Client: The target is Hibiscus fiber protein Fb17, or possibly one domain of it: MEIAASHPISNGCADGADILTKLEADEQSNVRLSDFAGLGGERRPVGKYNFPPLLHQIVKNITEVYGDVSAASRLSVSLTGEFYVVFCASIKEMSELRLEQVTENMILKWRDAIKDALRVRFKVDFAMEHLKKVTCAYIGLMERRKLDSMASKISNLEAQLSVGKAEYCKISEMSKIYIDAADEFTGKAVSWGIFESSY

The starting minibinder is: MKQQDKDYISDLILFSVNLPDEQMIKFANLMYKVMQSDDIIETFKELYKNDELTKDQLDLIYNNKIDKLSDDVREEFLKFYKEVS

This is the structural model for those sequences.
Amino acid sequence: MEIAASHPISNGCADGADILTKLEADEQSNVRLSDFAGLGGERRPVGKYNFPPLLHQIVKNITEVYGDVSAASRLSVSLTGEFYVVFCASIKEMSELRLEQVTENMILKWRDAIKDALRVRFKVDFAMEHLKKVTCAYIGLMERRKLDSMASKISNLEAQLSVGKAEYCKISEMSKIYIDAADEFTGKAVSWGIFESSY
Amino acid sequence: MKQQDKDYISDLILFSVNLPDEQMIKFANLMYKVMQSDDIIETFKELYKNDELTKDQLDLIYNNKIDKLSDDVREEFLKFYKEVS
């Protein structure tokens, strides 16, 4: 049997719209170097900046695909390097995670790292566009989980209905003569029929 | 200088993006100078006496998670901050 659809509960879900709104919010940036693991140790040159060794491959990959994203920086080389390290750390963290491991706090941390780089004029719009895609995927995963939970509830209710129908049919069949006998007395005194002769 | 205190100054450099453009550049440059120094608090005192670091900038530092500094540096900073307030 086709189940008639009730009103959709969500037309974009409040939590999802809230996260996307936060990506564009004019909020204070709170990202710190300590928010990223493994950046200790002596920094070594890659191009005109010094990077933790852990970030060297990420820097090379960015440079190969997008060129010198820091070319128009508003800051001295030394200061630009500090922001480039944080930006690269955000990209490296993204490269190490699957969507199921992503949290809202991680998305906001990455937002701050990319936003800071943009503020100092890095050419990294591609990263913000990618973060928007990741955020939409994150919302989709959350919605899939809600749908899976509801499907499980529906399956359980369908099983209960099936059992109930079977039990109804079983009682109906096993008790037919008694139910028919009771129905014959419906609306009648218990003496009904006592004065009628059988054959 | 302890790495903990260097990391705090680096975080102040990152924080500078939250300031208006001219203030951002000035504050970031001052914090980089502090990060390169041997003694954070003595450098703050020196920059303040030379009118390079303003009271408003000290207020920014005071209000920026000062608990992340090592205990002895934090106490020394708070003592200095109280003197200039």

How does it sit?

Consultant: All structures and binding changes here are predicted, not measured. The binder's first helix lays Ile13, Leu14 and Val17 over a hydrophobic patch formed by target Leu79, Phe83 and Val86. Its second helix reaches target Arg74, Ser78, Leu79 and Arg119. This design is our initial reference.

Client: Binder Asn18 rests against target Gln28 and hydrogen-bonds to the Ser29 backbone, while binder Ala28 sits on target Leu79. Does Asn18Ala/Ala28Glu cost us binding?

Consultant: Yes, the predicted loss is large. No reliable pose emerges. Removing a hydrogen bond or pressing a charge against leucine could each be responsible.

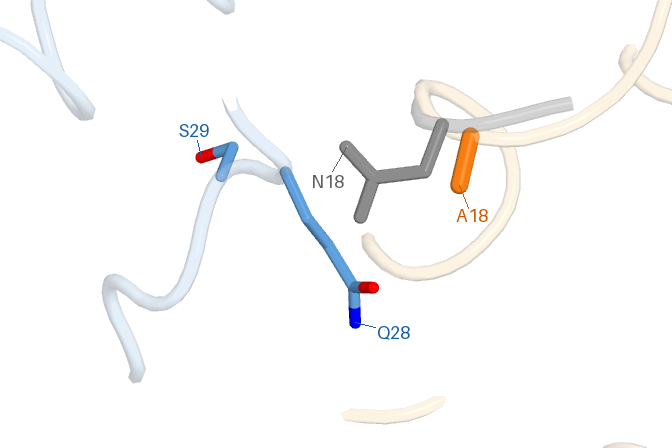
Asn18Ala overlaid on the reference pose near target Gln28 and Ser29, with the old side chain gray, the new one orange and target residues blue. Dashes in these pictures mark polar contacts in a single prediction; the description keeps to bonds found in a majority of the models.

Client: Does Ala28Arg, at that same contact with target Leu79, leave less affinity than the reference?

Consultant: Yes, much less is predicted, and the placement is uncertain. A long, charged side chain probably cannot fit where a methyl group meets leucine.

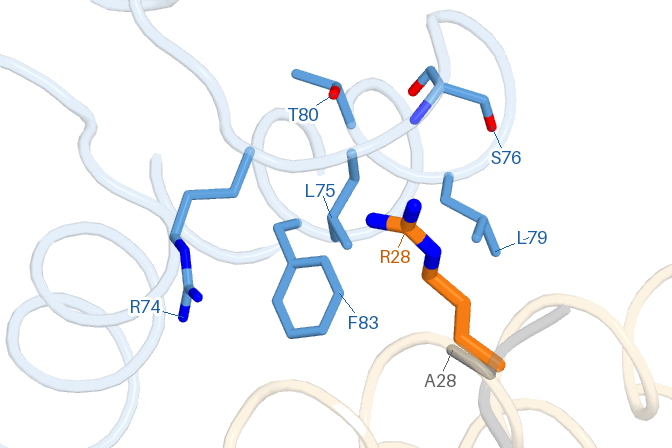
Ala28Arg overlaid on the reference pose, with target Arg74, Leu75, Leu79 and Phe83.

Client: The binder's loop residue Lys68 has no lasting target contact. Is complex formation favoured or disfavoured by Lys68Ala?

Consultant: Neither; predicted binding is about the same. Alanine makes no steady contact either, so the reference keeps lysine.

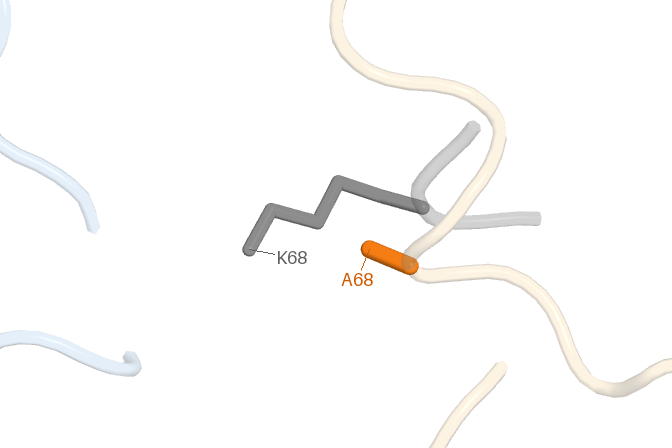
Lys68Ala, with no target residue close enough to draw.

Client: Binder Asp21 forms salt bridges with target Arg74 and Arg119. Binder Tyr32 lies against target Ser78 and Leu79, hydrogen-bonding to the serine. How does Asp21Tyr/Tyr32Phe alter the interaction?

Consultant: It is sharply diminished in the prediction, with no dependable pose. The mutant gives up both a carboxylate and a hydroxyl, and either may matter.

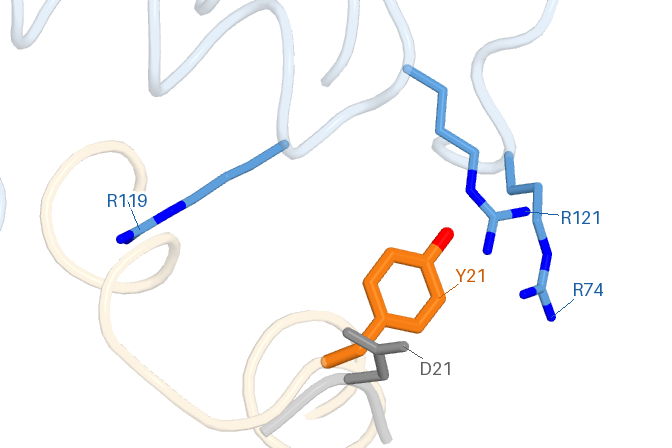
Asp21Tyr with target Arg74, Arg119 and Arg121.

Client: Neither Ile9 in the binder's first helix nor Asn64 in a loop steadily touches the target. Is there a cost to Ile9Ala/Asn64Gln?

Consultant: No, it gains predicted binding and becomes the reference. Ala9 stays out of contact and the longer Gln64 just grazes target Arg32. That hardly explains the gain, and neither replacement can be credited alone.

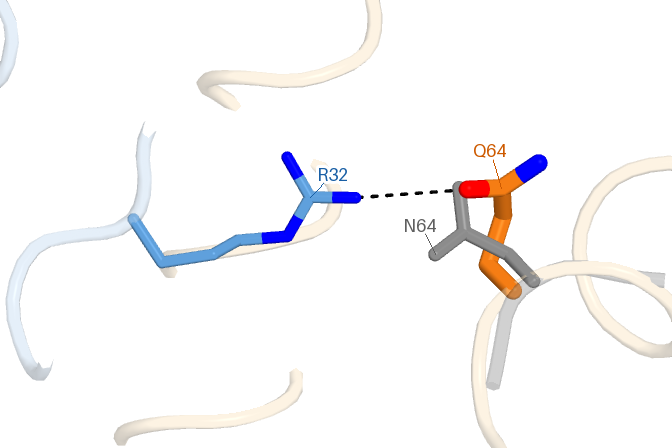
Asn64Gln with target Arg32.

Client: Binder Asn18 still meets target Gln28 and Ser29, and Gln64 has that light touch on target Arg32. Does Asn18Tyr/Gln64Trp retain less affinity?

Consultant: Yes, far less is expected. With no trustworthy pose, I can only suggest that the rings crowd these polar spots, or that the asparagine's hydrogen bond is missed.

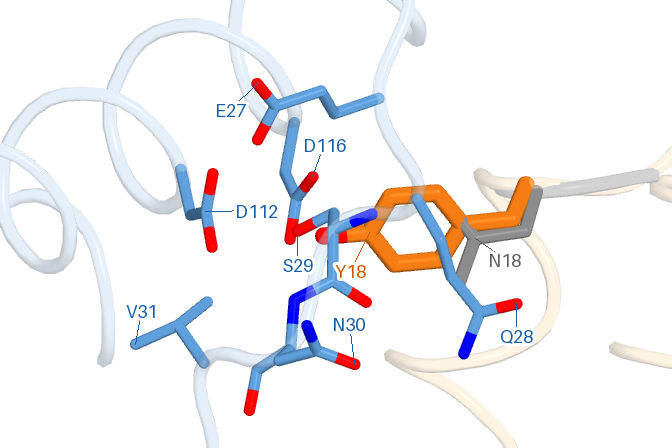
Asn18Tyr overlaid on the reference pose, with target Gln28, Ser29 and Asp116.

Client: The backbone of binder Leu19 hydrogen-bonds to target Arg119, which shares binder Asp21 with target Arg74. Does Leu19Ser/Asp21Glu favour the complex?

Consultant: It is strongly disfavoured in the model. Glu21 keeps target Arg74 but trades Arg119 for Arg121. Ser19 and binder Met24 also lose target Arg119, while binder Ile25 picks up target Leu75. Keeping the charge is not enough here, perhaps because the hold on Arg119 needs precise geometry.

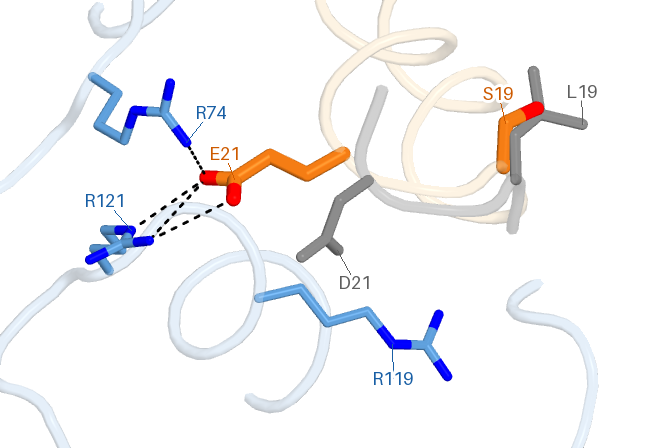
Leu19Ser/Asp21Glu with target Arg74, Arg119 and Arg121.

Client: Binder Ile13 nestles against target Leu79 and Phe83. What does Ile13Trp do to the interaction?

Consultant: Predicted binding is greatly diminished, and no convincing pose remains. Tryptophan is hydrophobic too, but probably too bulky for this space.

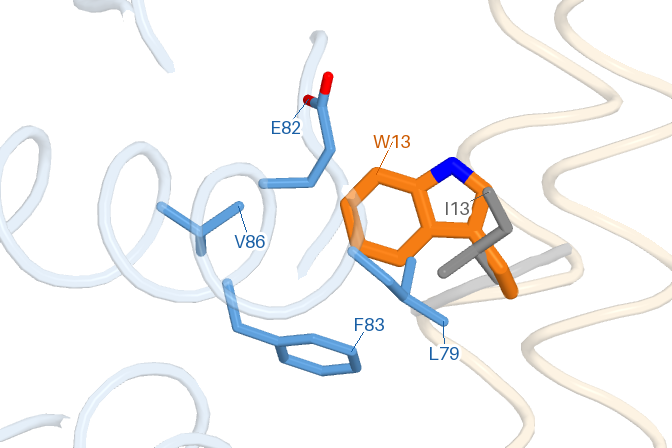
Ile13Trp with target Leu79, Glu82, Phe83 and Val86.

Client: Does Asn18Leu, beside target Gln28 and Ser29, cost anything?

Consultant: Yes, much of the predicted binding goes, along with any clear pose. Leucine is about asparagine's size but cannot hydrogen-bond through its side chain. The bond to the target's Ser29 backbone therefore seems important, which also fits the alanine and tyrosine mutants.

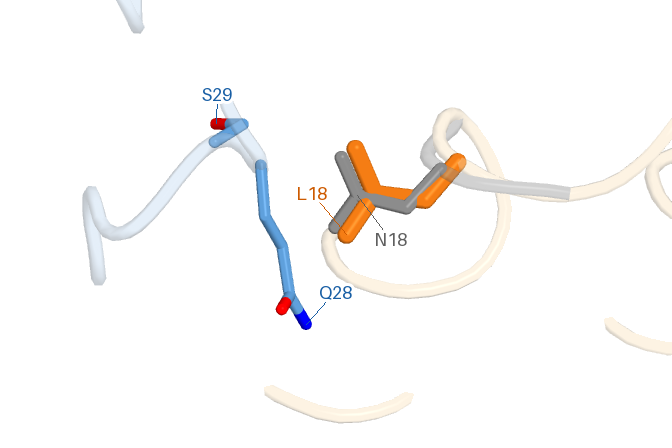
Asn18Leu with target Gln28 and Ser29.

Client: Asp11, in the binder's first helix, leans on target Arg32. Does Asp11Pro hold less affinity than the reference?

Consultant: Yes, far less by prediction, and its position is unresolved. Proline likely distorts the helix, besides removing a negative charge near arginine.

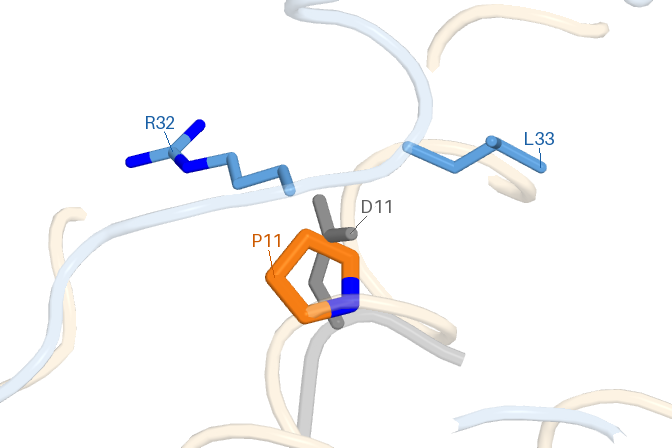
Asp11Pro with target Arg32 and Leu33.

Client: Binder Leu14 contacts target Arg32, Phe83 and Val86, and Leu19 has its backbone bond to target Arg119. Is the complex favoured by Leu14Lys/Leu19Gly?

Consultant: It is predicted to be heavily disfavoured. The pose shifts: Lys14 hydrogen-bonds to target Ser29 and the Val31 backbone and pairs with Asp116, but lies near the positive Arg32. Gly19 loses its contact, and binder Val17 leaves target Phe83 for Leu75. The new polar bonds apparently cannot repay the lost packing, though a looser loop may contribute.

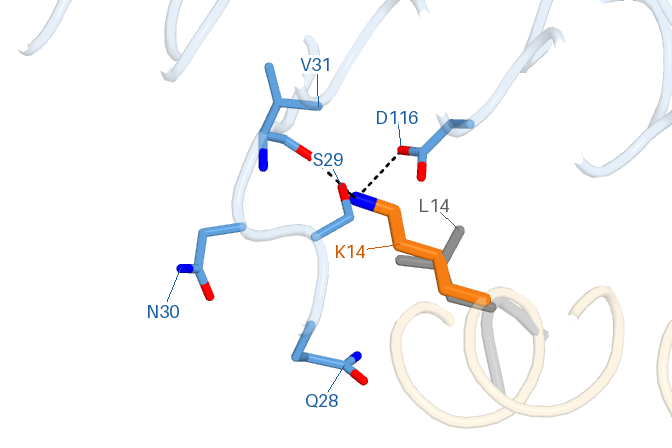
Leu14Lys, with the old binder overlaid on the new pose, near target Ser29, Val31 and Asp116.

Client: Binder Ile13 covers target Leu79 and Phe83, and Asp21 bridges target Arg74 and Arg119. How does Ile13Glu/Asp21Asn change things?

Consultant: The computed interaction is much weaker, without a credible pose. One replacement puts a charge on a hydrophobic patch near target Glu82, and the other neutralises the arginines' partner. Either could be to blame.

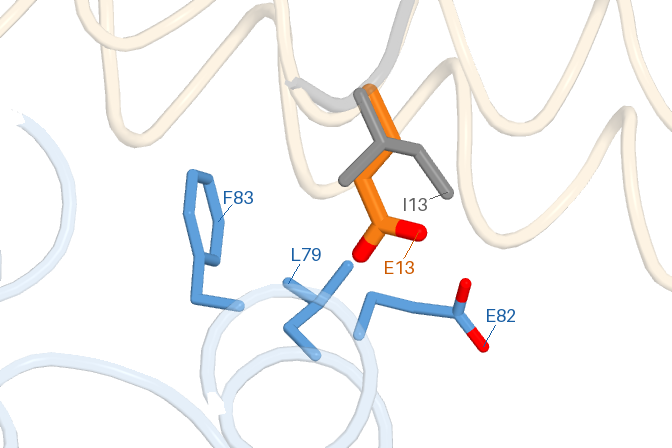
Ile13Glu overlaid on the reference pose, with target Leu79, Glu82 and Phe83.

Client: Binder Ala28 touches target Leu79, while Lys68 has no steady partner. Do we lose binding with Ala28Gly/Lys68Arg?

Consultant: Yes, predicted binding falls. Gly28 only brushes target Leu79, and binder Ile13 loses target Phe83. Arg68 hydrogen-bonds to target Ser34 but brings its charge against Arg32. Thinner packing, repulsion or both may explain it.

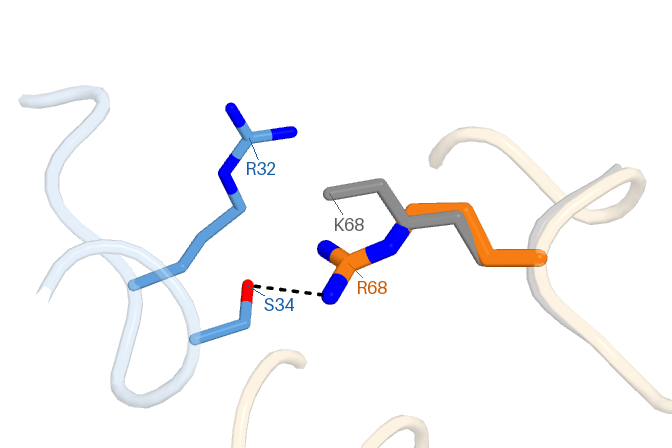
Lys68Arg with target Arg32 and Ser34.

Client: Met35, in the binder's second helix, makes only faint contact with target Glu82. Does Met35Lys retain less affinity?

Consultant: No, it is predicted to hold far more, and becomes the reference. Lys35 forms a salt bridge with target Glu82, apparently outweighing repulsion from nearby Arg43. Binder Asp7, Ser10 and Leu14 also settle against target Leu33, suggesting a snugger fit for the first helix.

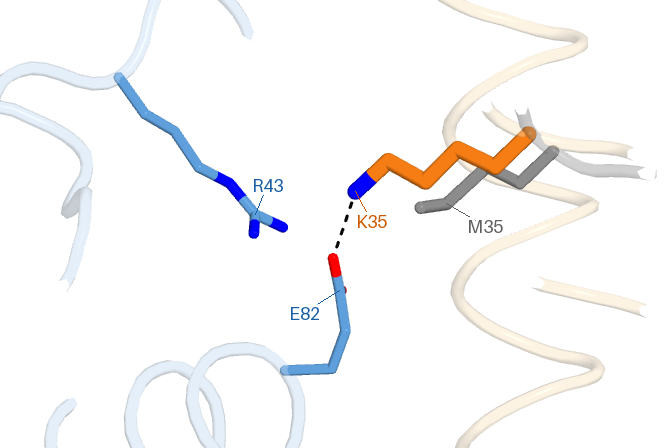
Met35Lys with target Arg43 and Glu82.

Client: Ser16, in the binder's first helix, skims target Phe83. Does Ser16Gly favour or disfavour the complex?

Consultant: It strongly disfavours it in the prediction. Gly16 has no stable contact, binder Asp7 and Ser10 lose target Leu33, and binder Leu14 loses target Glu82. Glycine may loosen the helix, affecting residues well beyond itself.

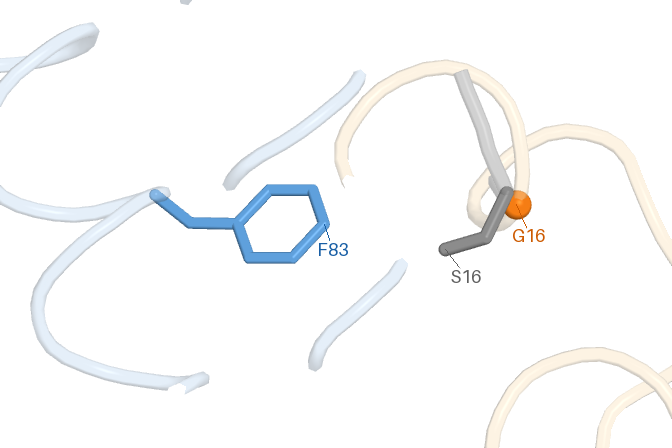
Ser16Gly with target Phe83.

Client: Which design comes out best overall?

Consultant: The one carrying Ile9Ala/Met35Lys/Asn64Gln. Its predicted binding is far better than the start's, with a confidently modelled interface in which Gln64 hydrogen-bonds to target Arg32.

Its sequence is: MKQQDKDYASDLILFSVNLPDEQMIKFANLMYKVKQSDDIIETFKELYKNDELTKDQLDLIYNQKIDKLSDDVREEFLKFYKEVS

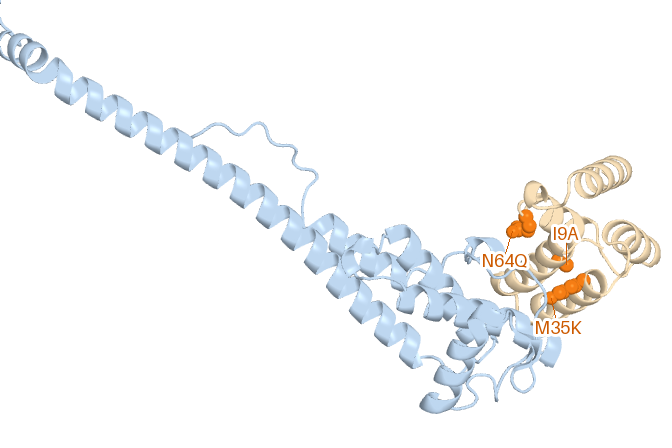
The final complex, with the target pale blue, the binder pale orange and side chains that differ from the start as orange spheres.

Client: What does this target want from a binder?

Consultant: The predictions favour moderately sized hydrophobic residues at binder positions 13, 14 and 17, over target Leu79, Phe83 and Val86, with a small alanine at 28. Around that core they favour well-placed polar partners: Asn18 for the target's Ser29 backbone, and Ser10 and Lys35 for target Glu82. They also support keeping Asp21 for target Arg74 and Arg119, Leu19 for its backbone bond to Arg119, and Tyr32 for target Ser78, although these three change only in paired replacements. They argue against bulk or charge in the hydrophobic core, proline or glycine in the contacting helices, and possibly extra positive charge beside target Arg32.